Q: The target is a MoaD/ThiS family protein from Alphaproteobacteria: MAQEREVTLYGKLADPMGALVRVGGGEHEEPVCAVRARVAALEPRLGELLADPRVRACIDGTMATDGALVGPGHSVEFIPVVSGG

The starting minibinder is: DPVLNREAYDEFADYINKIDFEGDFDPEEIIDALREALKEFPEFGEKYAKDIKSLFNDFKKRPKTKKERRRFKRMLISYVKFILLEN

Co-folded model of the target and the binder:
Amino acid sequence: MAQEREVTLYGKLADPMGALVRVGGGEHEEPVCAVRARVAALEPRLGELLADPRVRACIDGTMATDGALVGPGHSVEFIPVVSGG
Amino acid sequence: DPVLNREAYDEFADYINKIDFEGDFDPEEIIDALREALKEFPEFGEKYAKDIKSLFNDFKKRPKTKKERRRFKRMLISYVKFILLEN
């Protein structure tokens, strides 16, 4: 059965569409970059914000790179700027 | 950024794992625990304390489910791990 993937947007990432969005692909294993692209396509301003490499992703709460695989039913969270190096 | 030691991360993670994120908790106590874990690097600790405080402020903007609260706890632990051990 097709499932949507829950995505949480923190900080200024929530300005265009709110803090919680749902996208397709939730029934599949897929890389974080695919989730990022799908969320970016929802709204042009959100897409511009997500393009910033300082915007980090989490898979169900665990920080991950864009190449990491998101399993079926797991959520993704985007954090607008990660301090440090 | 300096790579901070495993001991500081382990102490922070142990503390956070004991907090009932489904009940009452004080975000400032968590931020203070971070500052203690990073006490040898105070400028670095204050920088990341601001990031975590911002995440708490965003988190509190709406009611959360039990699953969302557990996910937020994992995110805090993972974020500090990333800071202390990987960047």

A: Every structure and outcome here is computed, with no laboratory measurement behind it.

Q: What comes of changing the binder's M to L at position 75 and S to I at position 78?

A: Predicted affinity holds about level, so the starting design remains the incumbent, the best so far. Both positions lie in helix 4. L75 keeps methionine's packing against target Y10 and I79 but loses C58 and G61. I78 picks up those two while giving up serine's hydrogen bond to the target M63 backbone. The trades may cancel, though the binding pose also shifts.

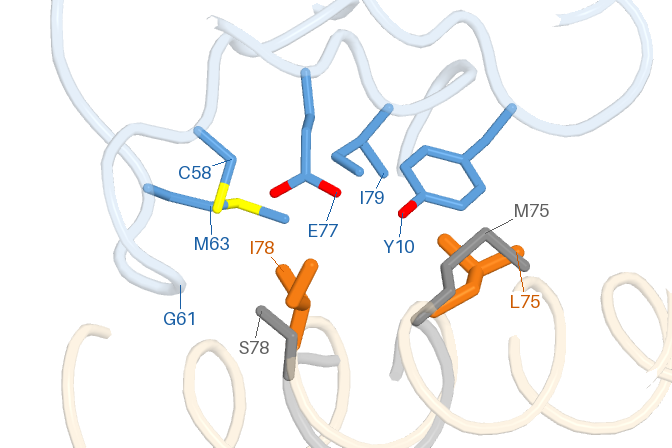
M to L at position 75 and S to I at position 78 near target Y10, C58 and I79, with old side chains gray, new ones orange and target residues blue. Each close-up shows one of several predicted models, with close polar atoms joined by dashes; only those that persist from model to model count as bonds in the text.

Q: And A to I at position 37, with K to P at position 66?

A: Predicted affinity rises, and both substitutions are kept. Neither site, in helices 2 and 4, touches the target steadily before or after. Binder R62 gains contact with target L20, but the cause of the improvement is unclear.

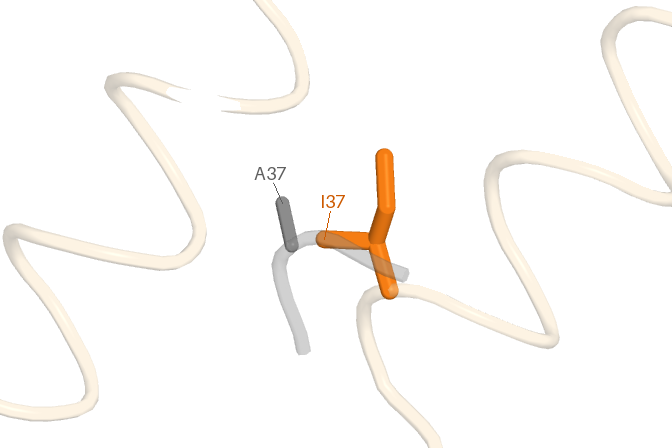
A to I at position 37, with no target residue nearby.

Q: How about L to E at position 4 and D to H at position 51?

A: This variant becomes the incumbent, as predicted affinity rises. In helix 3, D51 hydrogen-bonds to target S83, whereas H51 bonds to the backbone of target P80 and rests against P80 and V82. Binder K47 and Y48 also reach V82, while R62 leaves target L20. A ring plausibly suits this nonpolar patch better than a carboxylate, although position 4, away from the interface, could contribute.

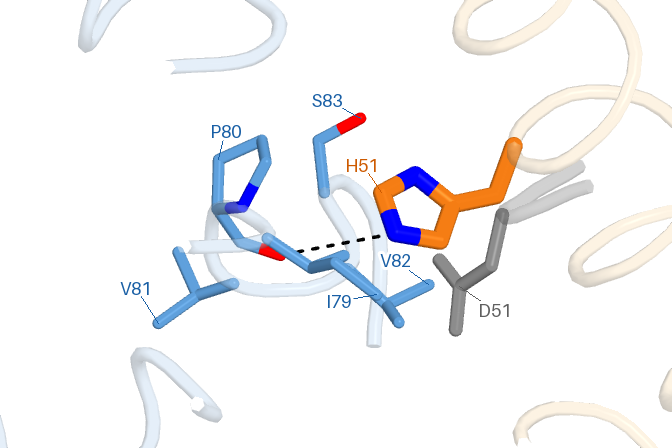
D to H at position 51 beside target P80, V82 and S83.

Q: What about Y to A at position 79 and F to M at position 82?

A: Predicted affinity falls sharply, and no reliable complex emerges. In the incumbent, these helix 4 rings both lie against target M63, with Y79 also meeting target I79 and F82 meeting target R56. Removing both probably strips away too much packing surface.

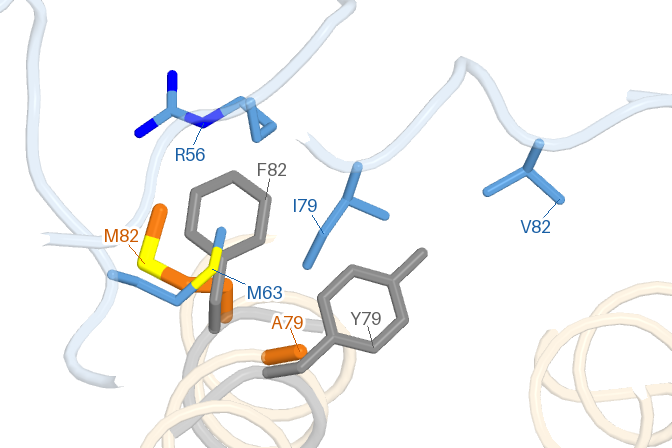
Y to A at position 79 and F to M at position 82, overlaid on the earlier pose near target R56, M63 and I79.

Q: Take H to E at position 51 with F to Y at position 82.

A: The pair is dropped because predicted affinity falls. E51 still touches target V82 but loses the packing and hydrogen bond at P80, and binder Y48 slips off V82. Y82 preserves phenylalanine's contacts, so position 51 is the likelier cause.

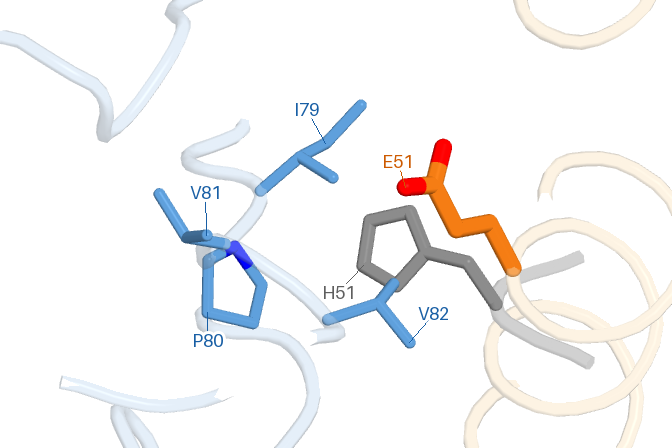
H to E at position 51 near target P80 and V82.

Q: What follows from L to F at position 55 and R to L at position 74?

A: A steep fall in predicted affinity, with no dependable pose. The incumbent's L55, in helix 3, nestles against target Y10 and I79, where a ring may be too bulky. Its R74 holds target D60 through a salt bridge and a backbone hydrogen bond, which leucine's side chain cannot supply. Either change could be responsible.

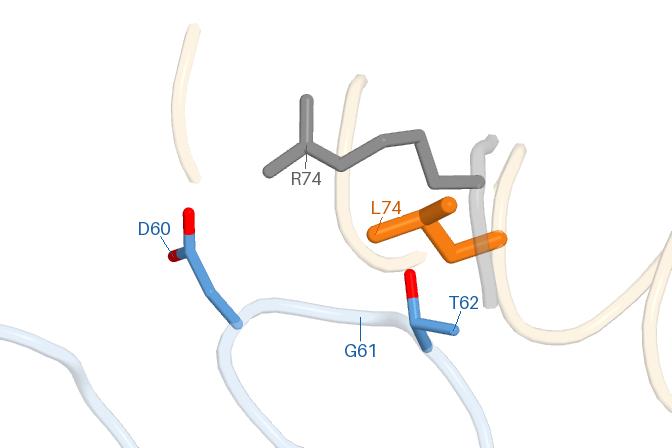
R to L at position 74, overlaid on the earlier pose near target D60 and G61.

Q: And I to E at position 31 with K to L at position 53?

A: Predicted affinity rises, making this the incumbent. These sites in helices 2 and 3 have no lasting target contact in either form, and binder S78 stops packing against target M63. The contacts do not explain the gain.

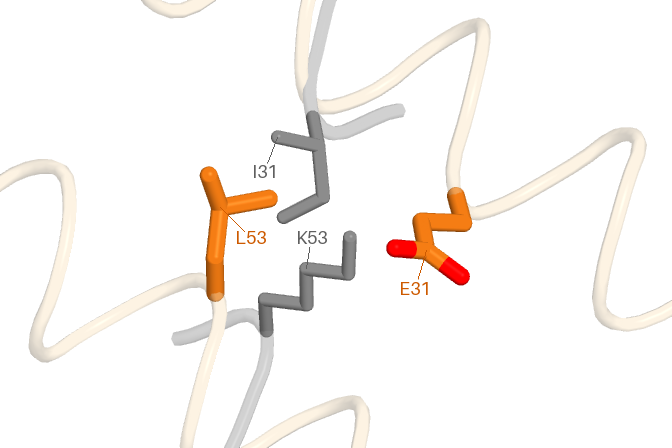
I to E at position 31 and K to L at position 53, with no target residue nearby.

Q: How do D to N at position 58 and M to T at position 75 fare?

A: Predicted affinity falls, and the incumbent stays. N58, in helix 3, keeps the hydrogen bond to the target G11 backbone and adds contact with Y10. T75 abandons methionine's packing on target Y10, C58, G61 and I79 and hydrogen-bonds to target E77, which loses its salt bridge to binder R71. Threonine is probably too short and polar for this hydrophobic patch.

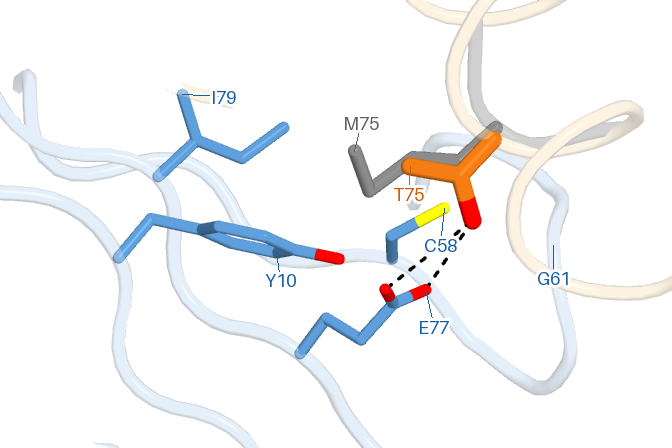
M to T at position 75 among target Y10, C58, E77 and I79.

Q: Consider F to I at position 59 and R to I at position 71.

A: Here predicted affinity falls, so neither is kept. F59 only grazes target Y10, and I59 makes no steady contact. In helix 4, I71 still touches target D60 and E77 but forfeits arginine's salt bridges to E6 and E77 and its hydrogen bond to S75. Binder R74 also loses its bridge to D60. This acidic patch appears to want positive charge.

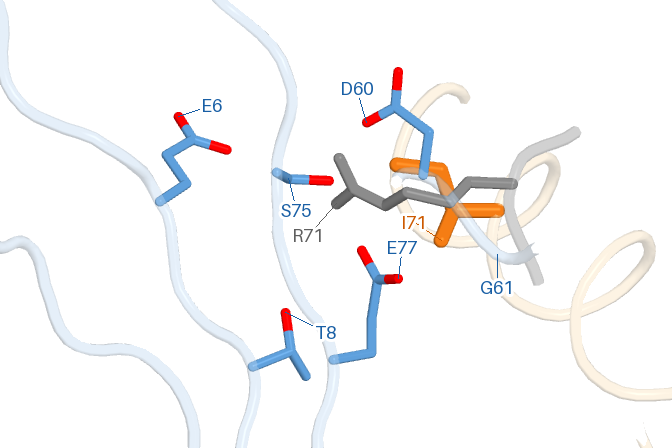
R to I at position 71 facing target E6, D60, S75 and E77.

Q: What of L to R at position 55 and F to G at position 59?

A: Predicted affinity falls a long way, leaving no trustworthy pose. Arginine would put a charge where leucine meets target Y10 and I79, and glycine may loosen helix 3. Both replacements of L55 so far fare badly, though neither comes alone.

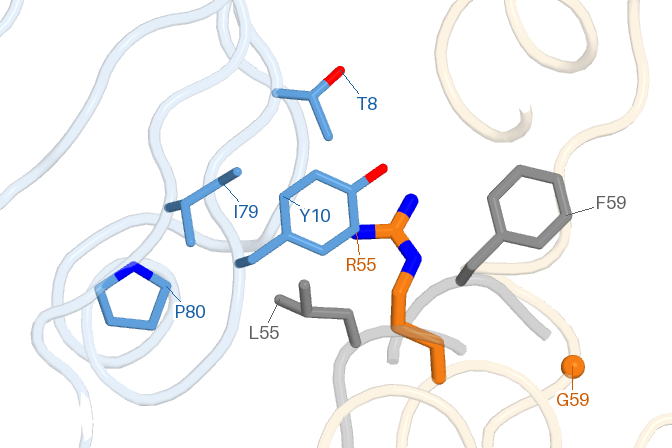
L to R at position 55 and F to G at position 59, overlaid on the earlier pose near target Y10 and I79.

Q: And D to S at position 1 with H to D at position 51?

A: The incumbent stands, since predicted affinity falls. Position 1 has no steady target contact. Like glutamate, D51 keeps target V82 but loses P80, and binder F72 comes off target Y10. That strengthens the case for histidine.

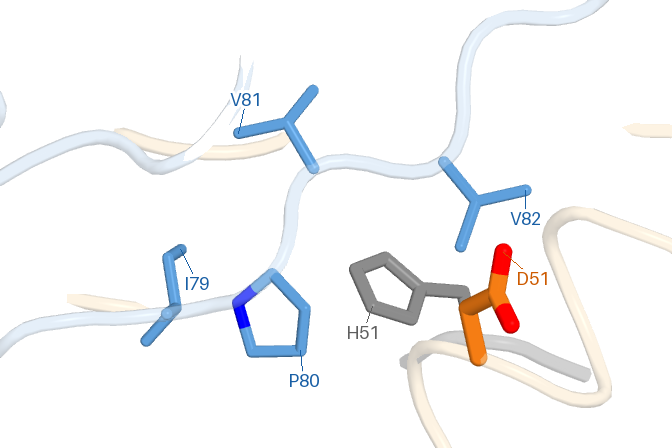
H to D at position 51 near target P80 and V82.

Q: Suppose D to S at position 1 comes with R to M at position 62.

A: Now predicted affinity rises, and both carry forward. The loop residue R62 merely brushes target L20, whereas M62 settles against target T8 and Y10. Binder P63 gains target L20, and binder K47 gains target G84. Since S1 also appears in the previous, losing variant, methionine's flexible, nonpolar chain is the likelier help.

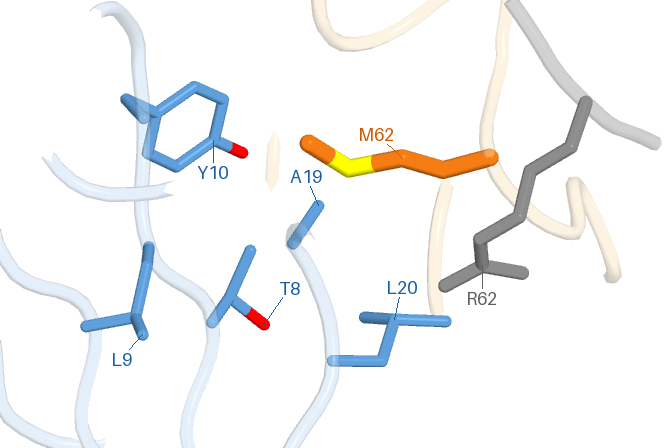
R to M at position 62 near target T8, Y10 and L20.

Q: What happens with F to N at position 59 and M to L at position 62?

A: Predicted affinity falls, and the variant is set aside. Neither new residue holds a target contact, and binder K47 and D58 lose packing too, despite gains at binder L55 and R74. Shorter, branched leucine may not reach target T8 and Y10, though losing the F59 ring could also matter.

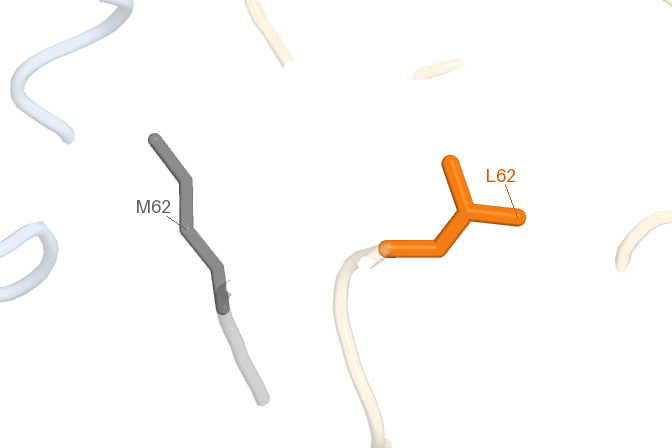
M to L at position 62, with no target residue nearby.

Q: How about F to L at position 44 and K to L at position 47?

A: A rise in predicted affinity makes this the incumbent. Position 44 is in a loop with no steady target contact. In helix 3, K47 touches target V82, S83 and G84, while L47 retains only G84. Binder H51 recovers its hydrogen bond to target P80, which had lapsed. The target's tail may sit better beside leucine, but neither substitution is isolated.

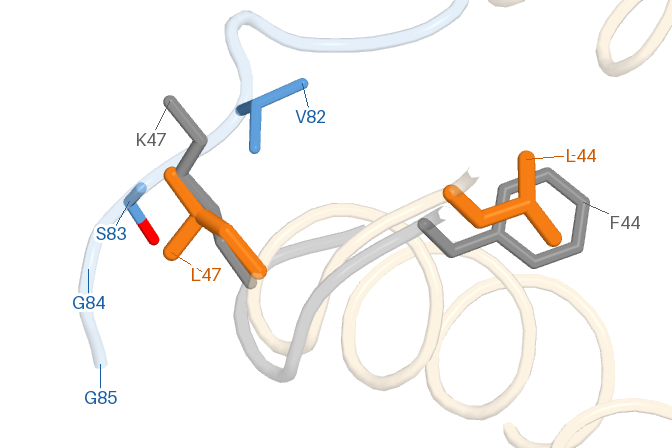
F to L at position 44 and K to L at position 47 near target V82 to G85.

Q: And V to E at position 3 with I to V at position 83?

A: Predicted affinity is essentially unchanged, and neither is adopted. These sites in helices 1 and 4 lack steady target contacts before and after.

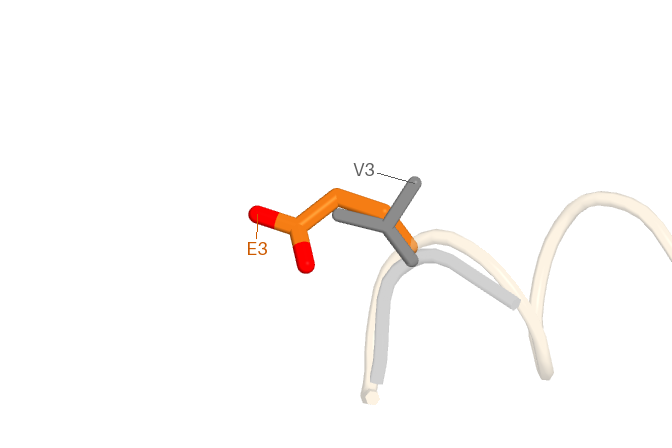
V to E at position 3, with no target residue nearby.

Q: What about M to W at position 75 and F to D at position 82?

A: Predicted affinity falls heavily, and the complex cannot be placed with confidence. Tryptophan may overfill methionine's space among target Y10, C58, G61 and I79. Aspartate could in principle pair with target R56, but it removes the ring lying against R56 and M63.

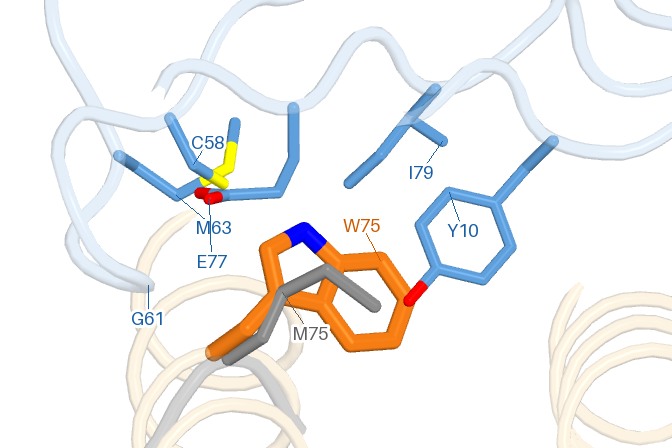
M to W at position 75, overlaid on the earlier pose near target Y10, C58 and I79.

Q: Take P to L at position 2 with F to Y at position 82.

A: There is little change in predicted affinity, so the incumbent stays. Position 2 remains clear of the target. Y82 keeps the packing on target R56 and M63 and adds a hydrogen bond to R56. Either ring seems acceptable, which again points to E51 for the earlier loss.

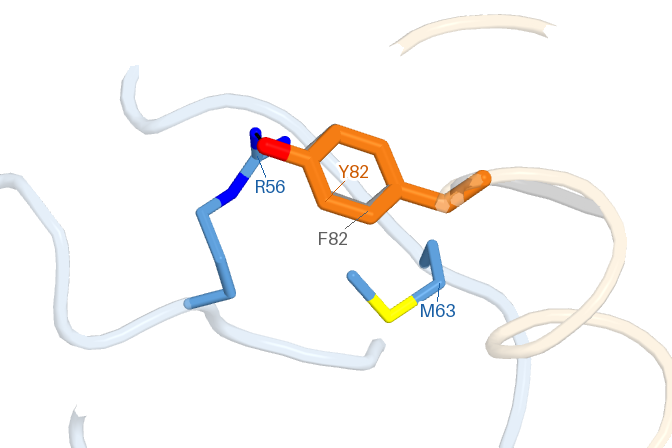
F to Y at position 82 beside target R56 and M63.

Q: And R to S at position 71 with S to F at position 78?

A: Predicted affinity falls drastically, without a credible pose. Serine cannot replace arginine's salt bridges to target E6, D60 and E77. Phenylalanine may also crowd the spot where S78 touches target T62 and hydrogen-bonds to the M63 backbone.

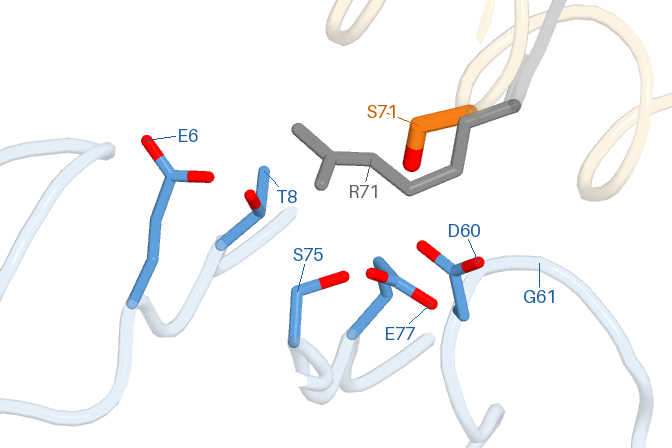
R to S at position 71, overlaid on the earlier pose near target E6, D60 and E77.

Q: Which design is best overall?

A: The variant that introduces L44 and L47. Its predicted affinity is far above the start's, and its modelled interface is confident. Its sequence is: SPVENREAYDEFADYINKIDFEGDFDPEEIEDALREILKEFPELGELYAKHILSLFNDFKKMPKTPKERRRFKRMLISYVKFILLEN

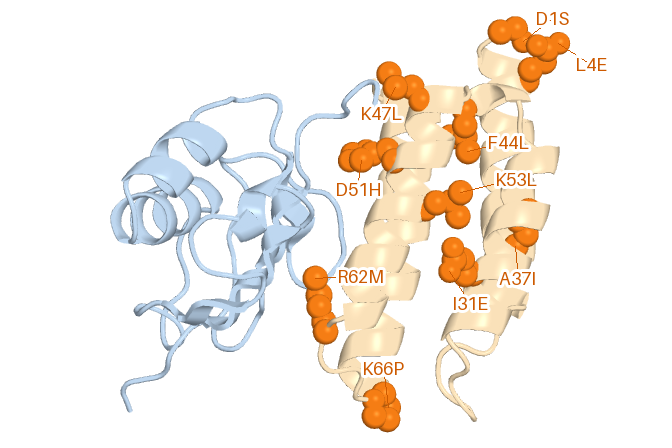
The final complex, target pale blue and binder pale orange, with side chains that differ from the start as orange spheres.

Q: What does this target want from a binder?

A: The predictions favor medium-sized hydrophobic side chains at the center, with binder L55 and M75 against target Y10 and I79, and M62 reaching target T8 and Y10. They favor binder R71 and R74 facing the acidic patch of target E6, D60 and E77, and aromatic rings at binder positions 79 and 82 over target M63. Binder H51 suits target P80 and V82, while binder D58 and S78 bond to the target's backbone.

With the caution that substitutions come in pairs, the predictions argue against acids at binder position 51, bulk or charge at 55, threonine or tryptophan at 75, and giving up the arginines or those rings.